# Designing a nanobody against a Holdemanella biformis nuclease-domain protein

The target is the Phage-Barnase-EndoU-ColicinE5/D-RelE like nuclease 4 domain-containing protein from Holdemanella biformis, possibly just one domain of it.

Target sequence: MYKPNERDKEIFRQRIIKGAQLFDKYLLHKEFIIITIDFEIYKVTFKKKEFLHLTGLTVNVGENLFYDLCKSSKISKNNINNFQRHNKNTLMTKTENINKLIKFIYADASTNLILKDFIMSSAPNRPFPCAIENSKENMVLAFAKTNNLGLKAKSLRKKTNNEIYTSSHLILAIFSKEENDALANSIVYIKNTRNLLECPNINEYVSIKILNKFIELK

Starting nanobody, numbered sequentially along the chain: EVQLLESGGGEVQPGGSLRLSCAASGFPISVSSTSWYRQAPGKQREWVSEISIAGITFYAESVKGRFTISRDNAKNTLYLQMSSLRAEDTAVYYCAKYSYDEEEGDYPHWGQGTLVTVKP

Predicted complex (target, then binder):
């Protein structure tokens, strides 16, 4: 059982503050529409209460309060428990990569893959409908089902050779919408505009305003 | 056809500043991720910075805090503002855009490069 010293707690504190601020600015309250080159569509979200789980830390406050304290820079070292469920190397990896979480969505996804039916070796009885692999950062972000047929970010891990999945797919495009909007009206990532226009039923997910941009820019 | 034309390189003293430009044609930078790379003499080309379609910027650790990537969608131009330059920043700087083809996969488009020299 890992017991962080004061220096390690301060490293974690700085990382989770920055991570929460990025999470709030770029991920929270949005739905992302991910379209693969095979025209499969995944609707993914990031939830406030899942932020703690993504850090891997064991803390003495509830999930929502943890997020609020991190976002406002008011989280203290005393909120980080003296006994951690994960070892030091795992926590250093997870907390370092929480600041890179936006790269799964917003960075050039030329090397990112959707992994379908993803299973971690550490949780073989808990399959995820999908995960995003970020090969550049050597990380995987697994998504769990929500109550409303979407997906939510659940587990951030270092990529290993022990993961099982049925197929992998290049990402063609990512769009975003506010949670209450019917259609996506923001462009996040595009691999190829020509292939995007070939996606069947794309107008069910992406606003005509956005689709018209690709026709005009051609 | 995709074309990228870098400019703004030159000689500068340590601690100095330069602003690089990359004029893009054949595609709108507003719907493409674009990047800066550099290649020092005798070294492999290395990634420096990227600006996403959404306007989010990413930097290599070696330049973070010193370089700023930006773009002007109306001029279809990518920029790299370099400050606090060091001898190790001496390189030919390239802007890049990747295209995707179903048969060829990902393939890069490079400019011809612009030389930045930081004198001792």
């Amino acid at each position: 059982m890992y017991k962080p010293n004061e220096r390690d707690k301060e490293i974690f504190r700085q990382r989770i503050i920055k991570g929460a601020q990025l999470f709030d600015k770029y991920l929270l309250h949005k739905e992302f529409i991910i379209i693969t080159i095979d025209f499969e569509i995944y609707k993914v979200t990031f939830k406030k209460k899942e932020f703690l789980h993504l850090t891997g830390l064991t803390v003495n406050v509830g999930e929502n309060l943890f997020y609020d304290l991190c976002k406002s820079s008011k989280i203290s070292k005393n909120n980080i428990n003296n006994f951690q469920r994960h070892n030091k190397n795992t926590l250093m990896t997870k907390t370092e990569n929480i600041n890179k979480l936006i790269k799964f969505i917003y960075a050039d996804a030329s090397t990112n893959l959707i992994l379908k039916d993803f299973i971690m070796s550490s949780a073989p009885n808990r399959p995820f409908p999908c995960a995003i692999e970020n090969s550049k950062e050597n990380m995987v972000l697994a998504f769990a089902k929500t109550n409303n047929l979407g997906l939510k970010a659940k587990s951030l891990r270092k990529k290993t050779n022990n993961e099982i999945y049925t197929s992998s797919h290049l990402i063609l495009a990512i769009f975003s919408k506010e949670e209450n909007d019917a259609l996506a009206n923001s462009i996040v990532y595009i691999k190829n505009t020509r292939n995007l226009l070939e996606c069947p039923n794309i107008n069910e997910y992406v606003s005509i305003k956005i689709l018209n941009k690709f026709i005009e820019l051609k | 056809e995709v074309q990228l034309l870098e400019s703004g390189g030159g000689e500068v003293q340590p601690g100095g500043s330069l602003r690089l430009s990359c004029a893009a044609s054949g595609f709108p930078i507003s719907v493409s991720s674009t990047s800066w790379y550099r290649q020092a003499p005798g070294k492999q080309r290395e990634w420096v910075s990227e600006i996403s379609i959404a306007g989010i910027t990413f930097y290599a650790e070696s330049v973070k805090g010193r370089f700023t990537i930006s773009r002007d969608n109306a001029k279809n131009t990518l920029y790299l503002q370099m400050s606090s330059l060091r001898a190790e920043d001496t390189a030919v700087y390239y802007c890049a855009k990747y295209s995707y083809d179903e048969e060829e996969g990902d393939y890069p488009h490079w400019g011809q490069g612009t030389l930045v020299t930081v004198k001792p």

All structures and effects on binding described here are computed predictions, not measurements.

## Glutamates in CDR2 and CDR3

The binder's Glu50, in CDR2, hydrogen-bonds to the backbone of target Asp108, although both residues are negatively charged. Does reversing the charge with Glu50Lys help? The variant is predicted to bind far worse, and it has no reliable placement on the target. The backbone hydrogen bond may be worth more than relief from the repulsion.

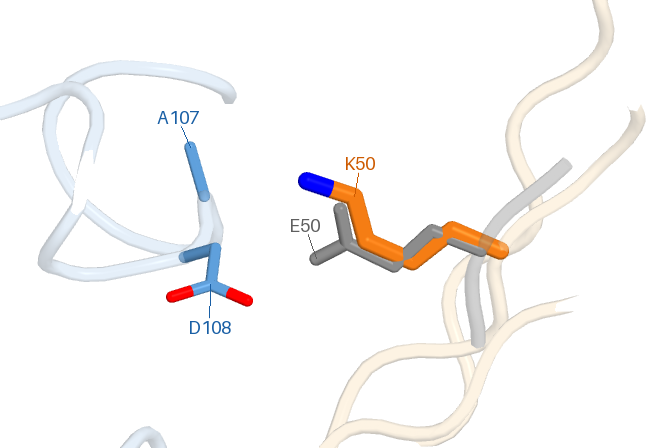
Glu50Lys, with the old side chain in gray, the new one in orange, and target Ala107 and Asp108 in blue. The close-ups each come from a single predicted structure, whose polar contacts are dashed; only those that persist from model to model count as bonds in the text.

What about Glu104Arg, a charge reversal at a CDR3 position with no lasting target contact? The predicted effect is positive, and this becomes the best design so far. Arginine finds no steady partner either, so the contacts do not explain the gain.

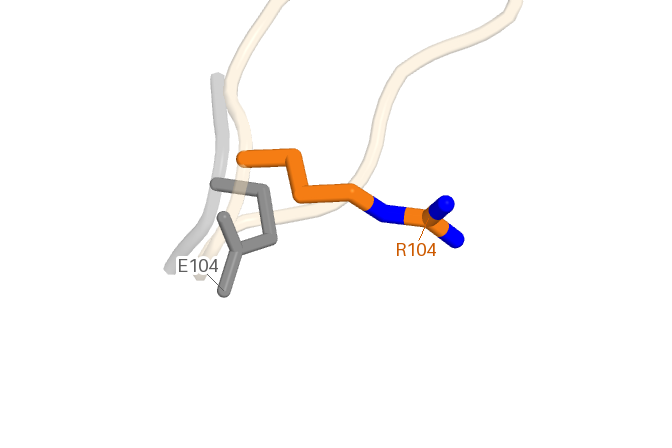
Glu104Arg, with no target residue near enough to be drawn.

## Contacts with target Tyr106 and Lys191

Ala54 in CDR2 rests against target Tyr106. How does the larger, branched side chain of Ala54Val fare? It is disfavored by the calculation, so alanine stays. Valine still touches target Tyr106 and also reaches Val188, but its bulk may nudge the loop out of its preferred fit.

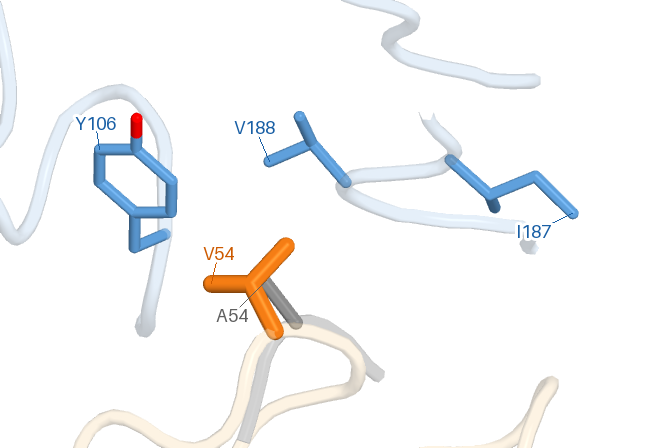
Ala54Val beside target Tyr106, Ile187 and Val188.

In CDR3, Tyr100 lies against target Lys191 and Asn192, with a backbone hydrogen bond to the latter. What does Tyr100Val do? It brings a large predicted loss and leaves the binding mode uncertain. Valine is probably too short to cover the same surface as the aromatic ring.

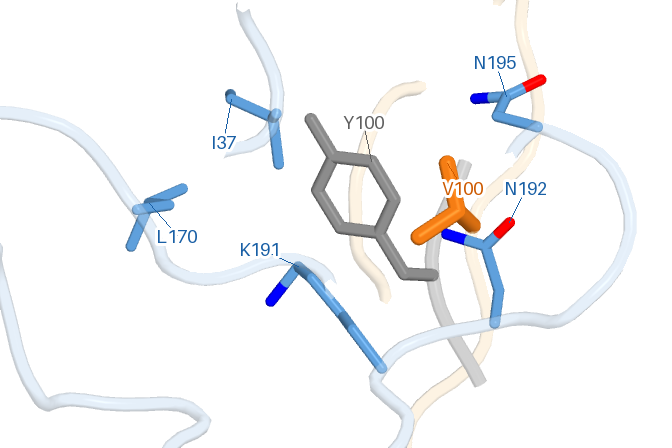
Tyr100Val with target Ile37, Leu170, Lys191, Asn192 and Asn195.

## The CDR2 face

What happens when Ala54Asp replaces the methyl group touching target Tyr106 with a short acidic side chain? The modelled interface deteriorates sharply, and no dependable complex emerges. A likely cost is stripping water from a charged group in largely nonpolar surroundings.

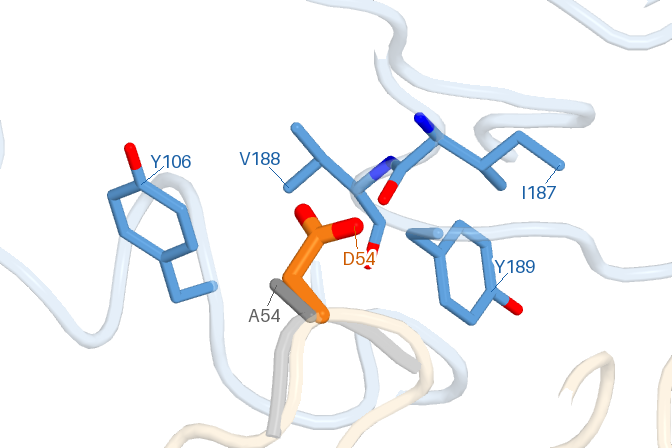
Ala54Asp laid onto the earlier design's pose, with target Tyr106, Ile187, Val188 and Tyr189.

The binder's Ile56 contacts target Tyr26 and Tyr106. Would these rings suit an aromatic partner, as in Ile56Phe? The predicted effect is strongly negative. The nanobody cannot be placed with confidence, perhaps because a rigid ring does not fit the space that isoleucine occupies.

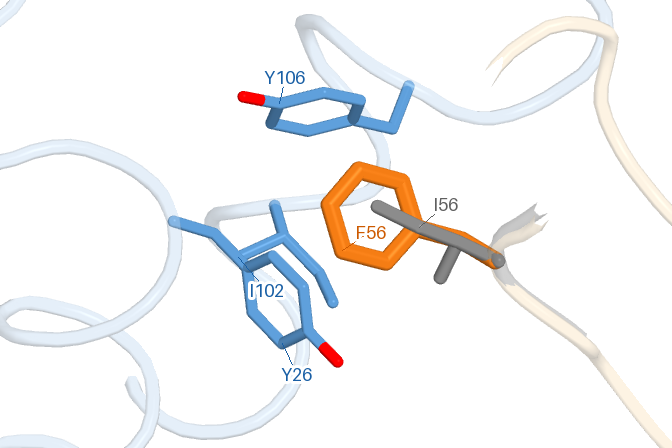
Ile56Phe overlaid on the earlier pose, with target Tyr26 and Tyr106.

Back at the binder's alanine beside target Tyr106, what comes of adding hydrophobic surface with Ala54Ile? This variant is predicted to bind far worse and has no well-defined pose. Isoleucine is larger than valine and costs more, which suggests that room is limited.

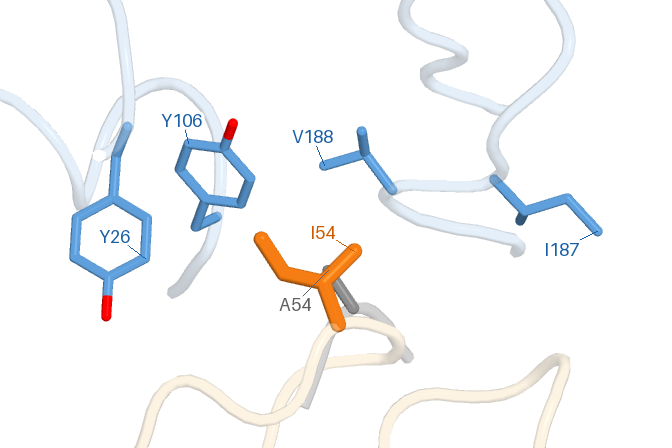
Ala54Ile among target Tyr26, Tyr106, Ile187 and Val188.

A flat ring could in principle stack on target Tyr106, which alanine meets with only a small side chain. Does Ala54Phe behave differently? It too is heavily disfavored by the calculation, with no trustworthy arrangement of the two proteins. Crowding is again the likely reason.

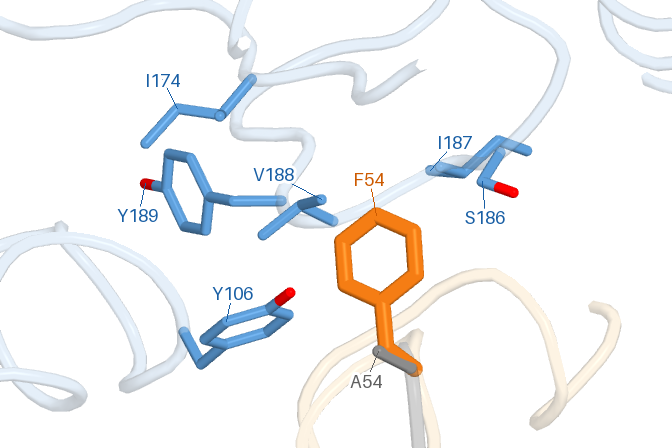
Ala54Phe overlaid on the earlier pose, with target Tyr106, Ile174 and Ser186 through Tyr189.

The neighboring binder residue, Ile53, sits on a target strand, against Ile187, Tyr189 and Ile190. How does the long, flexible side chain of Ile53Arg do there? The predicted loss is large, and the new contacts cannot be assigned reliably. This hydrophobic patch probably offers little compensation for burying a charge.

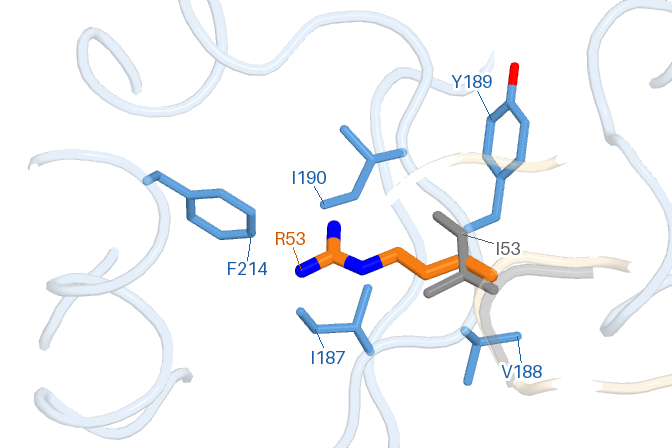
Ile53Arg overlaid on the earlier pose, with target Ile187 through Ile190 and Phe214.

What if Ile53Trp presents those same strand residues with a broad, uncharged ring system? The modelled interface deteriorates greatly, leaving the nanobody's position unresolved. Tryptophan may be too bulky to let the rest of CDR2 settle.

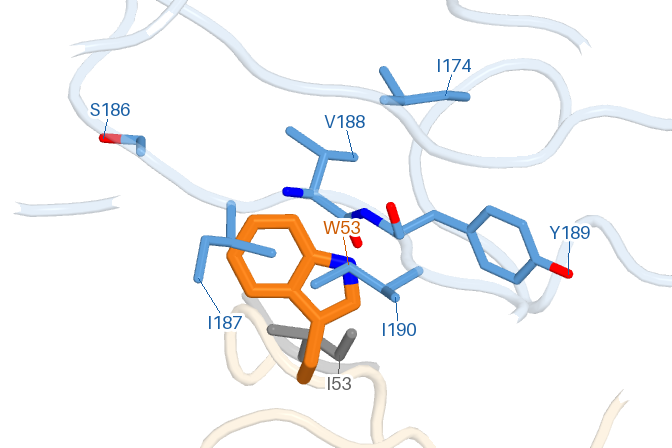
Ile53Trp overlaid on the earlier pose, with target Ile174 and Ser186 through Ile190.

The binder's Phe58 nestles against target Ile102, Lys103, Tyr106 and Ala107, at the end of a helix. How does a different ring compare, in Phe58His? The variant is predicted to bind much worse, and no convincing complex forms. Smaller and more polar, histidine probably fills this nonpolar site poorly.

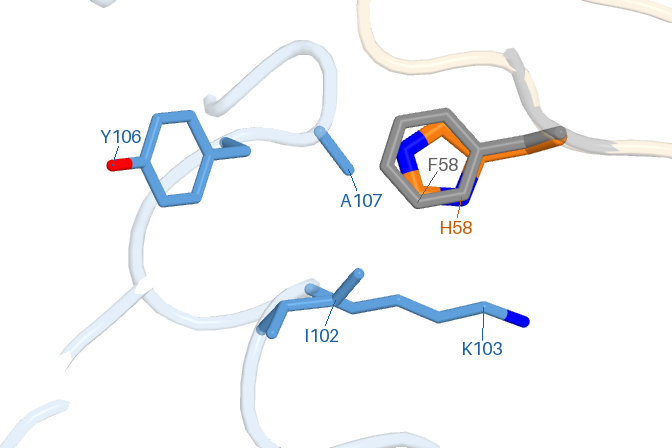
Phe58His overlaid on the earlier pose, with target Ile102, Lys103, Tyr106 and Ala107.

Phenylalanine is smaller than tryptophan and wholly nonpolar. Does Ile53Phe suit the spot where isoleucine meets target Ile187, Tyr189 and Ile190? The calculation strongly disfavors it and yields no secure pose. Taken together, the variants here suggest that isoleucine's compact, branched shape matters as well as its hydrophobicity.

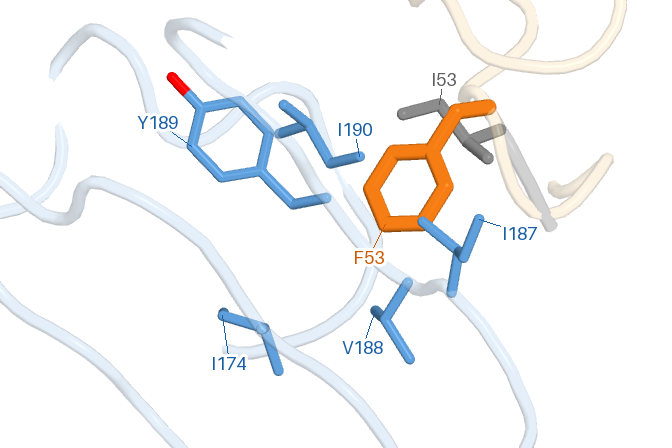
Ile53Phe overlaid on the earlier pose, with target Ile174 and Ile187 through Ile190.

Glu50Ile removes both the like charge near target Asp108 and the group that hydrogen-bonds to its backbone. How does that trade work out? The predicted effect is strongly negative, with no settled binding mode. Since lysine and isoleucine both fare badly, glutamate's ability to accept the hydrogen bond is plausibly what counts.

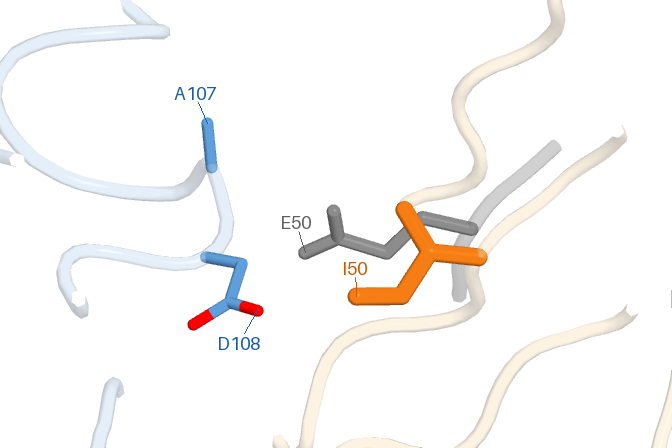
Glu50Ile next to target Ala107 and Asp108.

## CDR1 and CDR3 on the flanks

Val31 in CDR1 touches target Leu217. What follows from lengthening it with Val31Leu? The modelled interface improves, and Leu31 joins Arg104 in the best design so far. Leucine contacts the same target residue, so the gain may reflect a more comfortable reach between hydrophobic side chains.

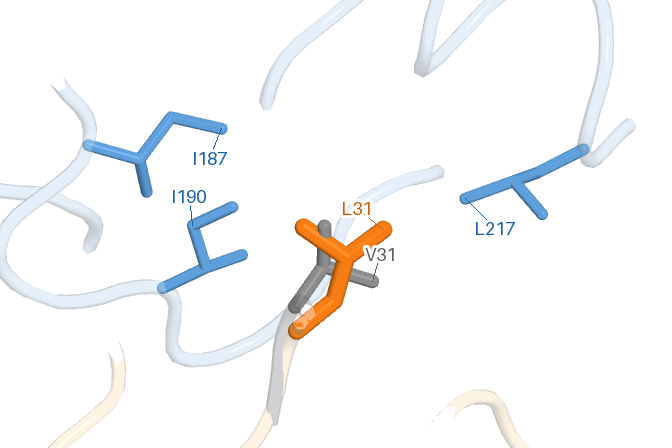
Val31Leu with target Ile187, Ile190 and Leu217.

The binder's Asp106, in CDR3, forms a salt bridge with target Lys191. What is the effect of Asp106Pro, which trades that charge for a rigid ring? The variant is predicted to bind better and becomes the best design so far.

Proline lies against target Ser110, Thr111 and Leu170. Binder Tyr98 now also reaches target Ser110 and Thr111, and binder Glu50 touches target Ala107. Besides the salt bridge, the binder gives up Pro28's contact with target Leu217 and Tyr100's backbone hydrogen bond to target Asn192. Proline may hold CDR3 in a shape whose new packing outweighs these losses.

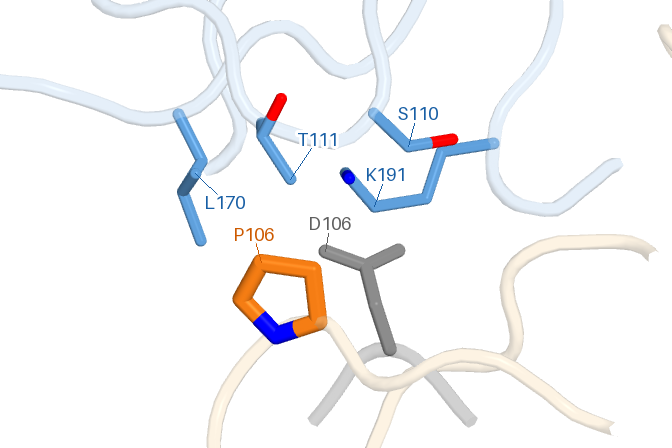
Asp106Pro with target Ser110, Thr111, Leu170 and Lys191.

## Beside target Tyr26 and Tyr106

What if Ile56Gly removes the binder side chain that touches target Tyr26 and Tyr106, giving CDR2 more freedom? The result is a large predicted loss, without a credible docked structure, so isoleucine stays. Glycine probably leaves a gap and loosens the loop, whereas phenylalanine may overfill the same space.

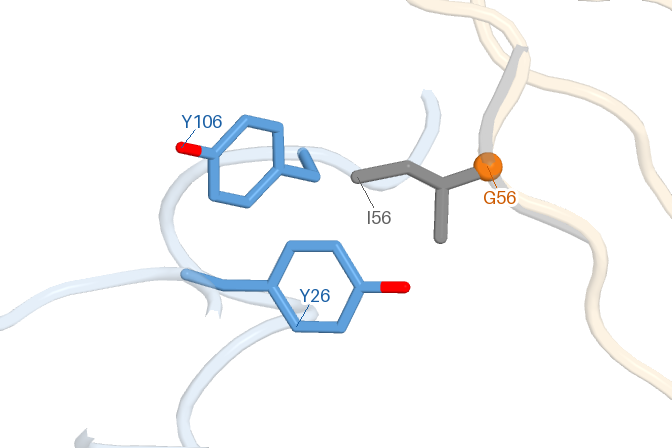
Ile56Gly overlaid on the earlier pose, with target Tyr26 and Tyr106.

## The interface as a whole

The best design overall carries Val31Leu + Glu104Arg + Asp106Pro. It is predicted to bind far better than the start, and its interface is modelled with confidence.

Final sequence: EVQLLESGGGEVQPGGSLRLSCAASGFPISLSSTSWYRQAPGKQREWVSEISIAGITFYAESVKGRFTISRDNAKNTLYLQMSSLRAEDTAVYYCAKYSYDEERGPYPHWGQGTLVTVKP

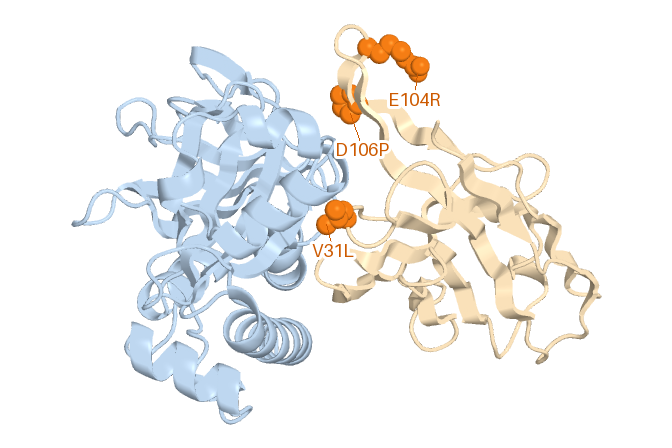
The final complex, with the target in pale blue, the binder in pale orange and the side chains that differ from the start as orange spheres.

The predictions favor a closely fitted CDR2: Ile53 on the target strand from Ile187 to Ile190, a small Ala54 against target Tyr106, a branched Ile56 beside target Tyr26 and Tyr106, and a nonpolar aromatic Phe58 at the end of the helix. They also favor keeping binder Glu50, which hydrogen-bonds to the backbone of target Asp108 despite their like charges.

Around that core, they prefer the binder's Tyr100 against target Lys191, and its Pro106, accompanied by Tyr98, against target Ser110 and Thr111. Binder Leu31 and Arg104 are favored too, although neither has a steady contact in the final model. The changes to avoid, by these calculations, are added bulk or charge at binder position 54, aromatic rings or arginine at 53, phenylalanine or glycine at 56, a polar ring at 58, and the loss of Glu50 or Tyr100.